How does a small protein hold on to a surface where charged and aromatic side chains lie side by side? Charges are costly to take out of water unless they find partners, while rings offer flat faces to cover. That is the problem posed by this largely helical site on the bacterial FAD assembly factor SdhE, and our starting point is a 68-residue minibinder. None of these binders has been made or assayed; every structure and outcome is a prediction.

Target sequence: MNTQAPEHVDDLRRRLMYQSDHRGTKEMDIILGRFARDYVPDFSAEELADYANVLQLNDVDLYNWVTGQATPPANVVTPVLRKLLDHQPFDR

Starting binder: SKEETKKEVIEKFPDYRKEYIEYKRRRGEPVDLSIEEIIDFIYYILFMKDNLSPETKKELYELEDLLQ

Computed backbone of the complex, before any changes:
């Protein structure tokens, strides 16, 4: 048993669903909440860990990337971040 | 009863309840003492607060189960 209590996959999934809806701005709640409802129920443990890291990124950066106002550095892009960027309904 | 459980949750976590009410106010969301709102309050503590003891987490999951 390690000295850090690892979060169970089911608890992590519930936490990420909740955190996606509770970002603190209406725009980010909508963007991340919709993405989470569409994808997080089916994420593997690896994808959940990836998404947890995505949610730790700066929300201003995430908003600018999702809305096309900036391009993320290539070394920041993960499989889950790519899915988020491709899911974006505001690409008009 | 579920009504008794709602009262217990609120009474057991008064500082978190105060924080949660302010949090909901800032979001423009109601605090209405429905079963759903008390379950959301439990999730707020579990998922938005750091440094919860394992005992507190267990207690919150047990209270949530009683409300479901």
């Amino acid at each position: 048993m390690n000295t850090q209590a690892p979060e169970h996959v089911d608890d992590l999934r519930r936490r990420l669903m909740y955190q996606s809806d509770h970002r603190g701005t209406k725009e980010m709640d909508i963007i991340l909440g919709r993405f989470a409802r569409d994808y997080v129920p089916d994420f593997s443990a690896e994808e959940l860990a990836d998404y947890a890291n995505v949610l730790q990124l700066n929300d201003v950066d995430l908003y600018n990337w999702v809305t096309g106002q900036a391009t993320p550095p290539a070394n920041v892009v993960t499989p889950v971040l790519r899915k988020l960027l491709d899911h974006q309904p505001f690409d008009r | 009863s579920k009504e008794e459980t709602k009262k217990e949750v609120i009474e057991k976590f008064p500082d978190y309840r105060k924080e949660y009410i302010e949090y909901k106010r800032r979001r423009g969301e109601p605090v209405d003492l429905s079963i759903e709102e008390i379950i959301d309050f439990i999730y707020y503590i579990l998922f938005m607060k750091d440094n919860l003891s394992p005992e507190t987490k267990k207690e919150l999951y047990e209270l949530e189960d009683l409300l479901q």

## Proline at 61

What happens if we change the binder's tyrosine 61 to proline? The variant scores below the starting design. Tyr61, in helix 4, rests against the target's Asp11, and with proline the binder cannot be placed reliably. Proline lacks a backbone NH, so it may disturb the helix as well as remove that contact.

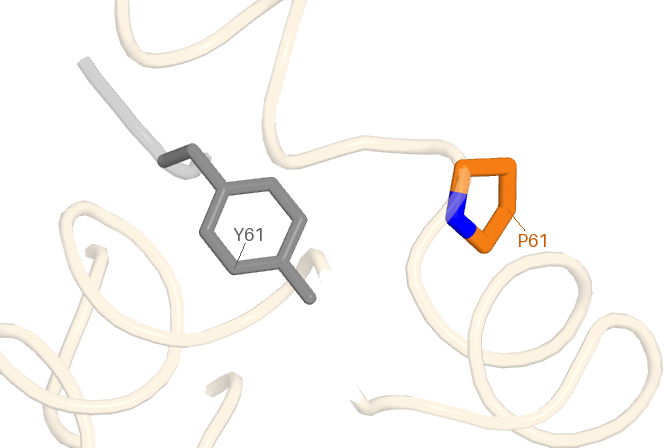
Tyrosine 61 to proline, with the old binder overlaid on the new pose, the old side chain gray and the new orange; target residues, blue elsewhere, are too distant to draw. Throughout, dashed lines are the polar contacts of just the one model drawn; the description keeps to bonds found in a majority of the models.

## Phenylalanine at 40

How does aspartate 40 to phenylalanine fare in helix 3? It is predicted to weaken binding greatly. Asp40 lies against the target's Tyr18 and hydrogen-bonds to it. Phenylalanine cannot make that bond, which may be why no convincing complex emerges.

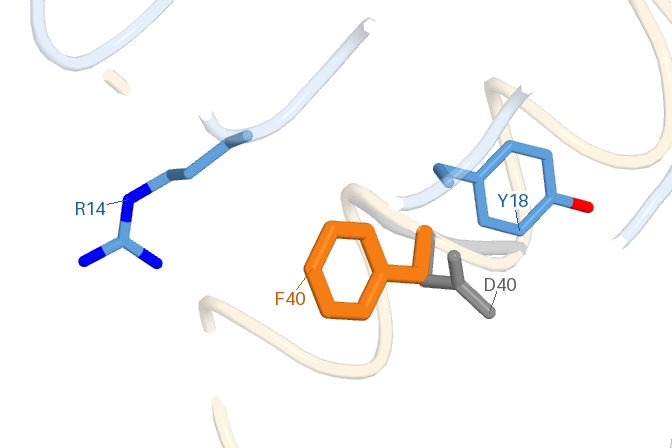
Aspartate 40 to phenylalanine near target Arg14 and Tyr18, with the old binder overlaid on the new pose.

## Aspartate at 61

What about tyrosine 61 to aspartate? The predicted effect is strongly negative. The ring that meets the target's Asp11 gives way to a short acid, and the binder's position becomes uncertain. Repulsion between like charges is a plausible cause.

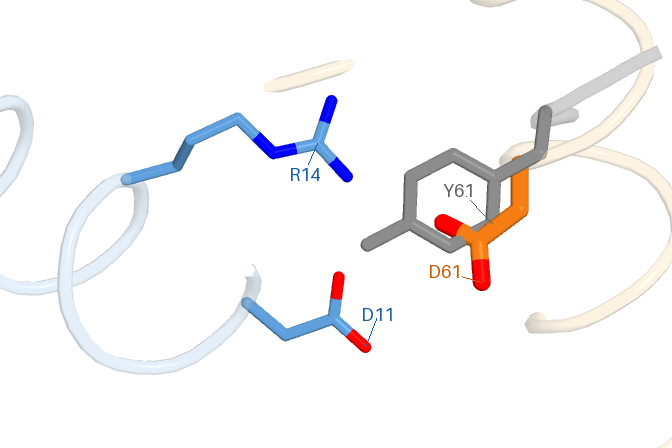
Tyrosine 61 to aspartate, with target Asp11 and Arg14.

## Valine at 47

What would you expect from phenylalanine 47 to valine? It scores far below the working design, which is still the starting sequence. From helix 3, Phe47 covers the target's Arg14, Arg15 and Tyr18, while its backbone hydrogen-bonds to Gln19. Valine probably cannot span that patch, and it leaves no dependable interface.

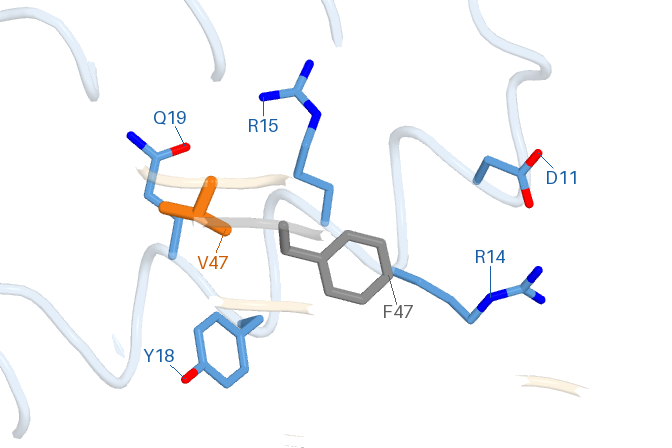
Phenylalanine 47 to valine, with target Asp11, Arg14, Arg15, Tyr18 and Gln19.

## Tryptophan at 44

Where does tyrosine 44 to tryptophan take us? The mutation is predicted to be neutral, so tyrosine stays. Either ring at this helix 3 position only grazes the target's Tyr18, and the extra surface apparently goes unused.

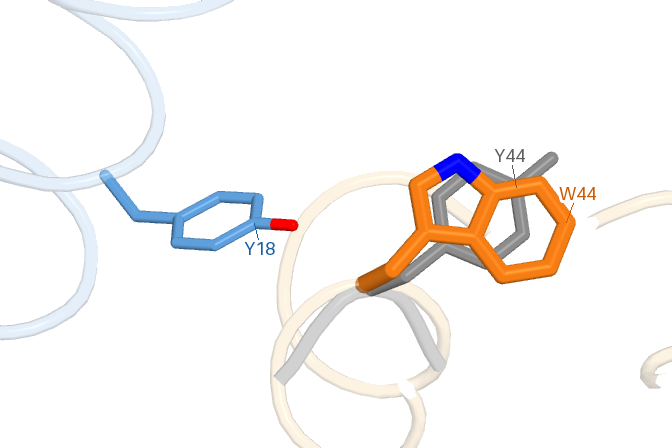
Tyrosine 44 to tryptophan beside target Tyr18.

## Threonine at 48

What follows from methionine 48 to threonine? The modelled interface deteriorates sharply. Met48, in helix 3, nestles against the target's Tyr18 and His22, whereas the variant has no well-defined placement. A short, branched side chain likely cannot follow those rings as flexible methionine does.

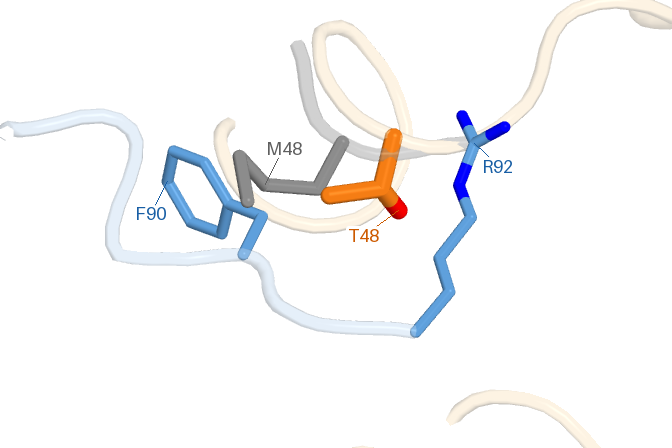
Methionine 48 to threonine near target Phe90 and Arg92, with the old binder overlaid on the new pose.

## Arginine at 48

And methionine 48 to arginine? This is predicted to be strongly deleterious. Arginine is long and flexible, yet the packing against the target's Tyr18 and His22 gives way to an uncertain arrangement. Length alone seems insufficient, and burying a charge here may be costly.

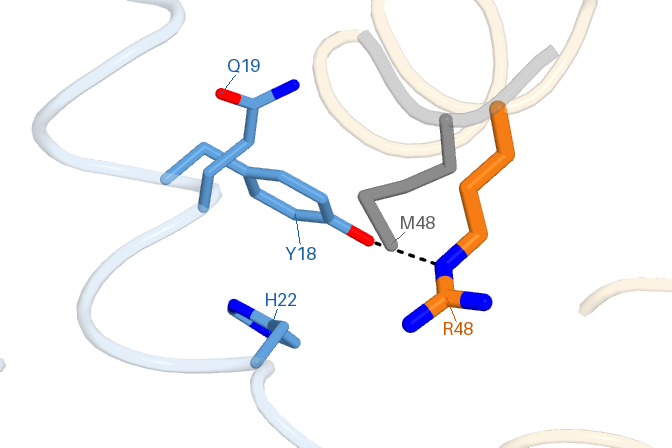
Methionine 48 to arginine, with target Tyr18, Gln19 and His22.

## Isoleucine at 40

How does aspartate 40 to isoleucine compare with the working design? It scores far below it. Isoleucine is closer to aspartate in size than phenylalanine is, but the complex again becomes doubtful. That points toward the lost hydrogen bond to the target's Tyr18.

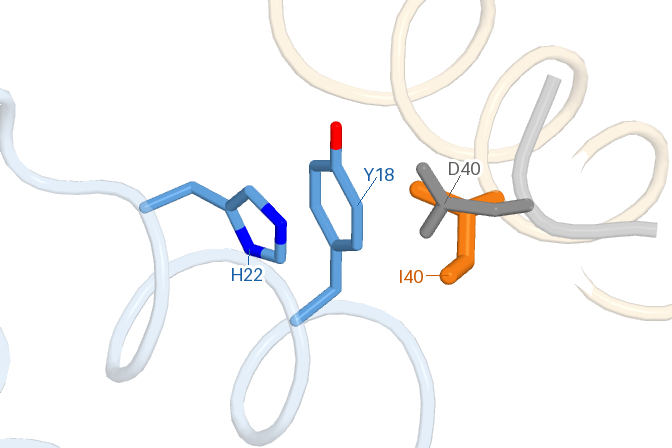
Aspartate 40 to isoleucine, with target Tyr18 and His22.

## Tryptophan at 40

What does aspartate 40 to tryptophan do? Its predicted effect is large and negative, and no trustworthy pose remains. Tryptophan can donate a hydrogen bond, but aspartate presumably accepts one from the target's Tyr18 hydroxyl. All three replacements add bulk and remove both acceptor and charge, so we cannot separate these causes.

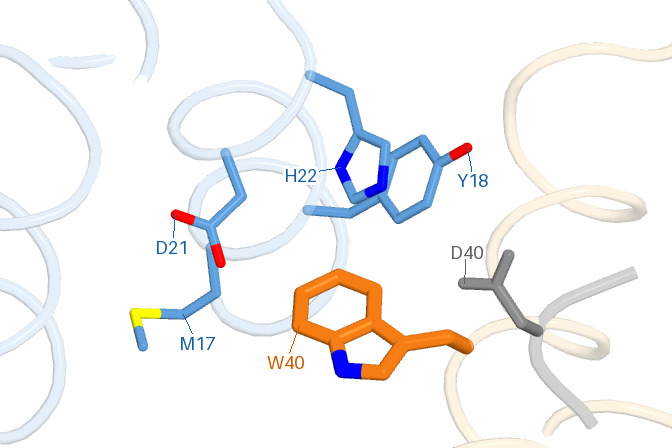
Aspartate 40 to tryptophan, with target Met17, Tyr18, Asp21 and His22.

## Asparagine at 48

Which way does methionine 48 to asparagine go? It is predicted to weaken binding severely, leaving the binder's placement unresolved. Threonine, arginine and asparagine are all more polar than methionine, suggesting that the target's Tyr18 and His22 favor a nonpolar neighbor here.

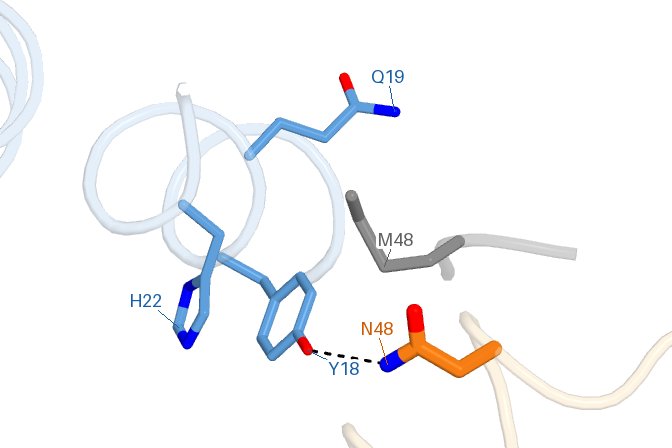
Methionine 48 to asparagine, with target Tyr18, Gln19 and His22.

## Phenylalanine at 23

What happens in helix 2 with tyrosine 23 to phenylalanine? The variant scores far above the working design and replaces it. Both rings lie against the target's His22, so the contacts do not explain the gain. Perhaps the tyrosine hydroxyl is partly shielded from water without a partner, a cost that phenylalanine avoids.

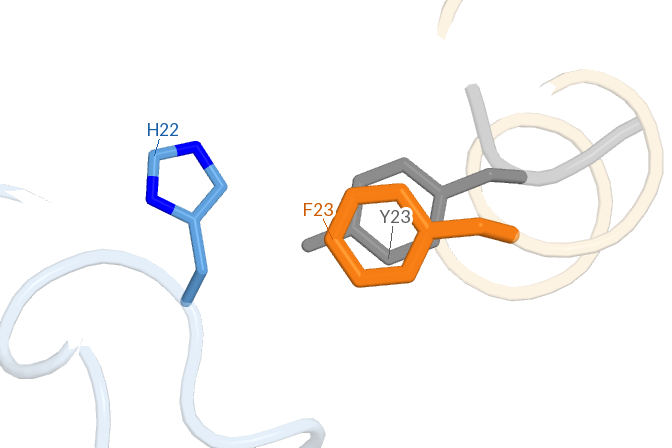
Tyrosine 23 to phenylalanine beside target His22.

## Alanine at 64

With Phe23 in place, what comes of glutamate 64 to alanine? The mutation is predicted to be deleterious. Glu64, in helix 4, forms a salt bridge with the target's Arg14, while alanine makes no lasting contact. Losing that charge pair likely explains the decline, and glutamate stays.

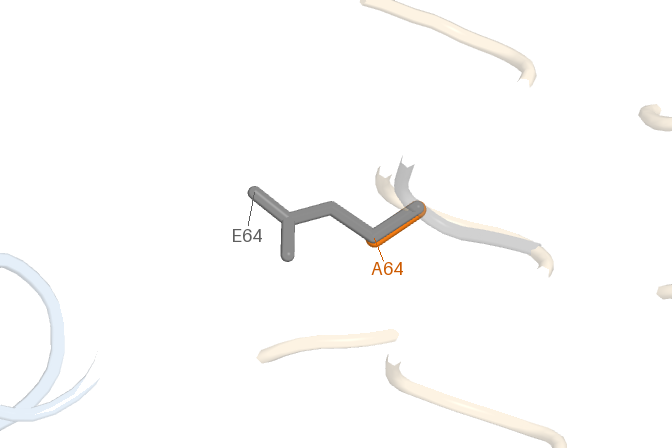
Glutamate 64 to alanine, with the old binder overlaid on the new pose and no target residue near enough to draw.

## Asparagine at 43

What would you expect from tyrosine 43 to asparagine? The modelled interface improves, and Asn43 joins the working design. Tyrosine at this helix 3 position leans on the target's Tyr18. Asparagine keeps that contact and adds a hydrogen bond to the target's Arg14, which probably outweighs the loss of the ring.

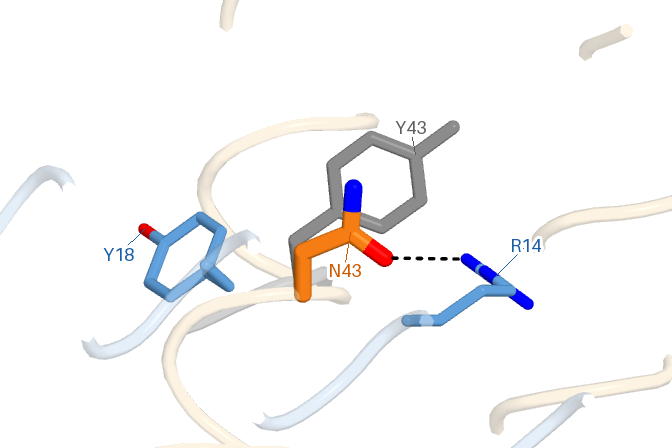
Tyrosine 43 to asparagine, with target Arg14 and Tyr18.

## Lysine at 44

How does this round's mutation, tyrosine 44 to lysine, fare? It scores far below the working design and is dropped. Tyr44 only brushes the target's Tyr18, so direct contact hardly explains why the complex becomes uncertain. The ring may support the binder's own fold, or a positive charge may be unwelcome near this arginine-rich site.

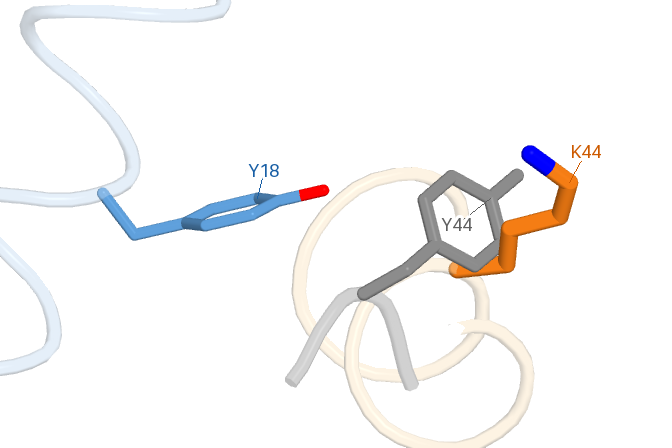
Tyrosine 44 to lysine beside target Tyr18.

## Phenylalanine at 44

And tyrosine 44 to phenylalanine? The prediction is essentially unchanged, and Tyr44 remains. The glancing contact with the target's Tyr18 persists. Since tryptophan is also tolerated, having a ring here seems to matter more than which ring it is.

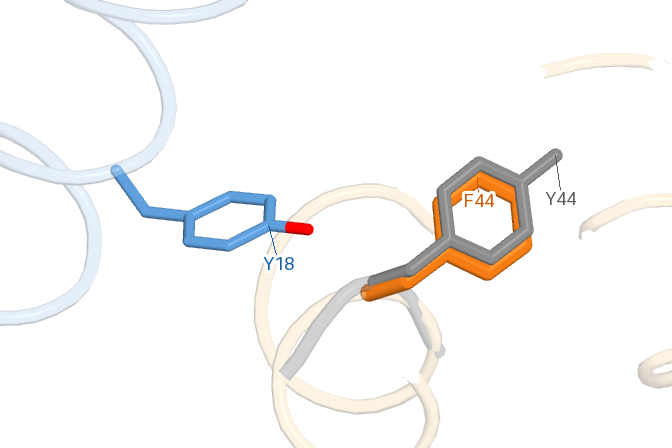
Tyrosine 44 to phenylalanine beside target Tyr18.

## Tryptophan at 47

What follows from phenylalanine 47 to tryptophan? It is predicted to strengthen binding and is carried forward. Trp47 keeps the packing against the target's Arg14, Arg15 and Tyr18 and the backbone hydrogen bond to Gln19, and now reaches Asp11 too. Elsewhere in the binder, Tyr44 settles against the target's Tyr18, while Lys57 gains a salt bridge and Tyr61 a hydrogen bond to the target's Asp11. The benefit may come from both the broader ring and these adjustments.

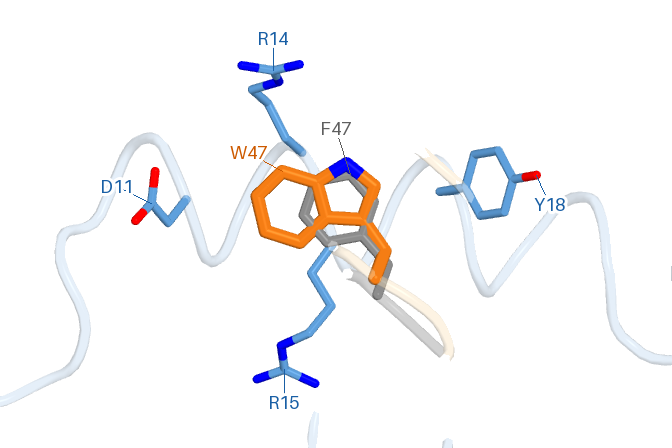
Phenylalanine 47 to tryptophan, with target Asp11, Arg14, Arg15 and Tyr18.

## What the predictions favor

The best design combines Phe23, Asn43 and Trp47. It scores far above the start, and its interface is modelled with confidence.

Final binder: SKEETKKEVIEKFPDYRKEYIEFKRRRGEPVDLSIEEIIDFINYILWMKDNLSPETKKELYELEDLLQ

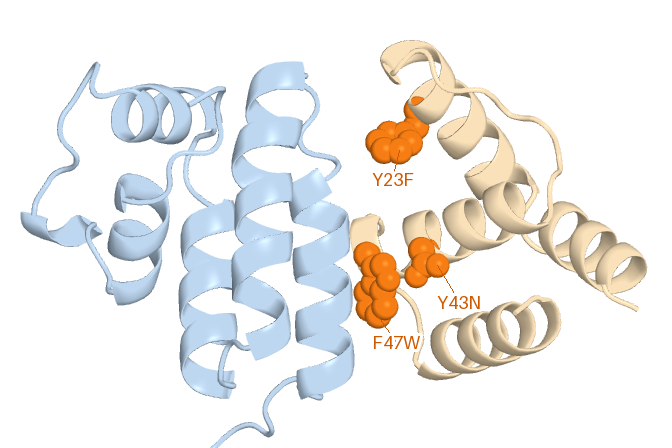
The whole final complex, with the target pale blue, the binder pale orange and the side chains that differ from the start as orange spheres.

So what does SdhE want from a binder? The predictions favor a helix that surrounds the target's Tyr18 with mixed chemistry: aspartate at 40 for a hydrogen bond, asparagine at 43 to engage Arg14 as well, an aromatic ring at 44, a broad ring at 47 and flexible, nonpolar methionine at 48.

On one flank, they favor phenylalanine over tyrosine at 23, against the target's His22. The binder's Arg27, never varied here, also touches His22, pairs with the target's Asp29 and hydrogen-bonds to the backbone of its Asp21. On the other flank they favor polar partners for the target's charges: Lys57 and Tyr61 for Asp11, and Glu64 for Arg14.

They argue against bulky hydrophobic residues at 40, lysine at 44, a small side chain at 47, polar or charged residues at 48, proline or aspartate at 61, and removing the acid at 64.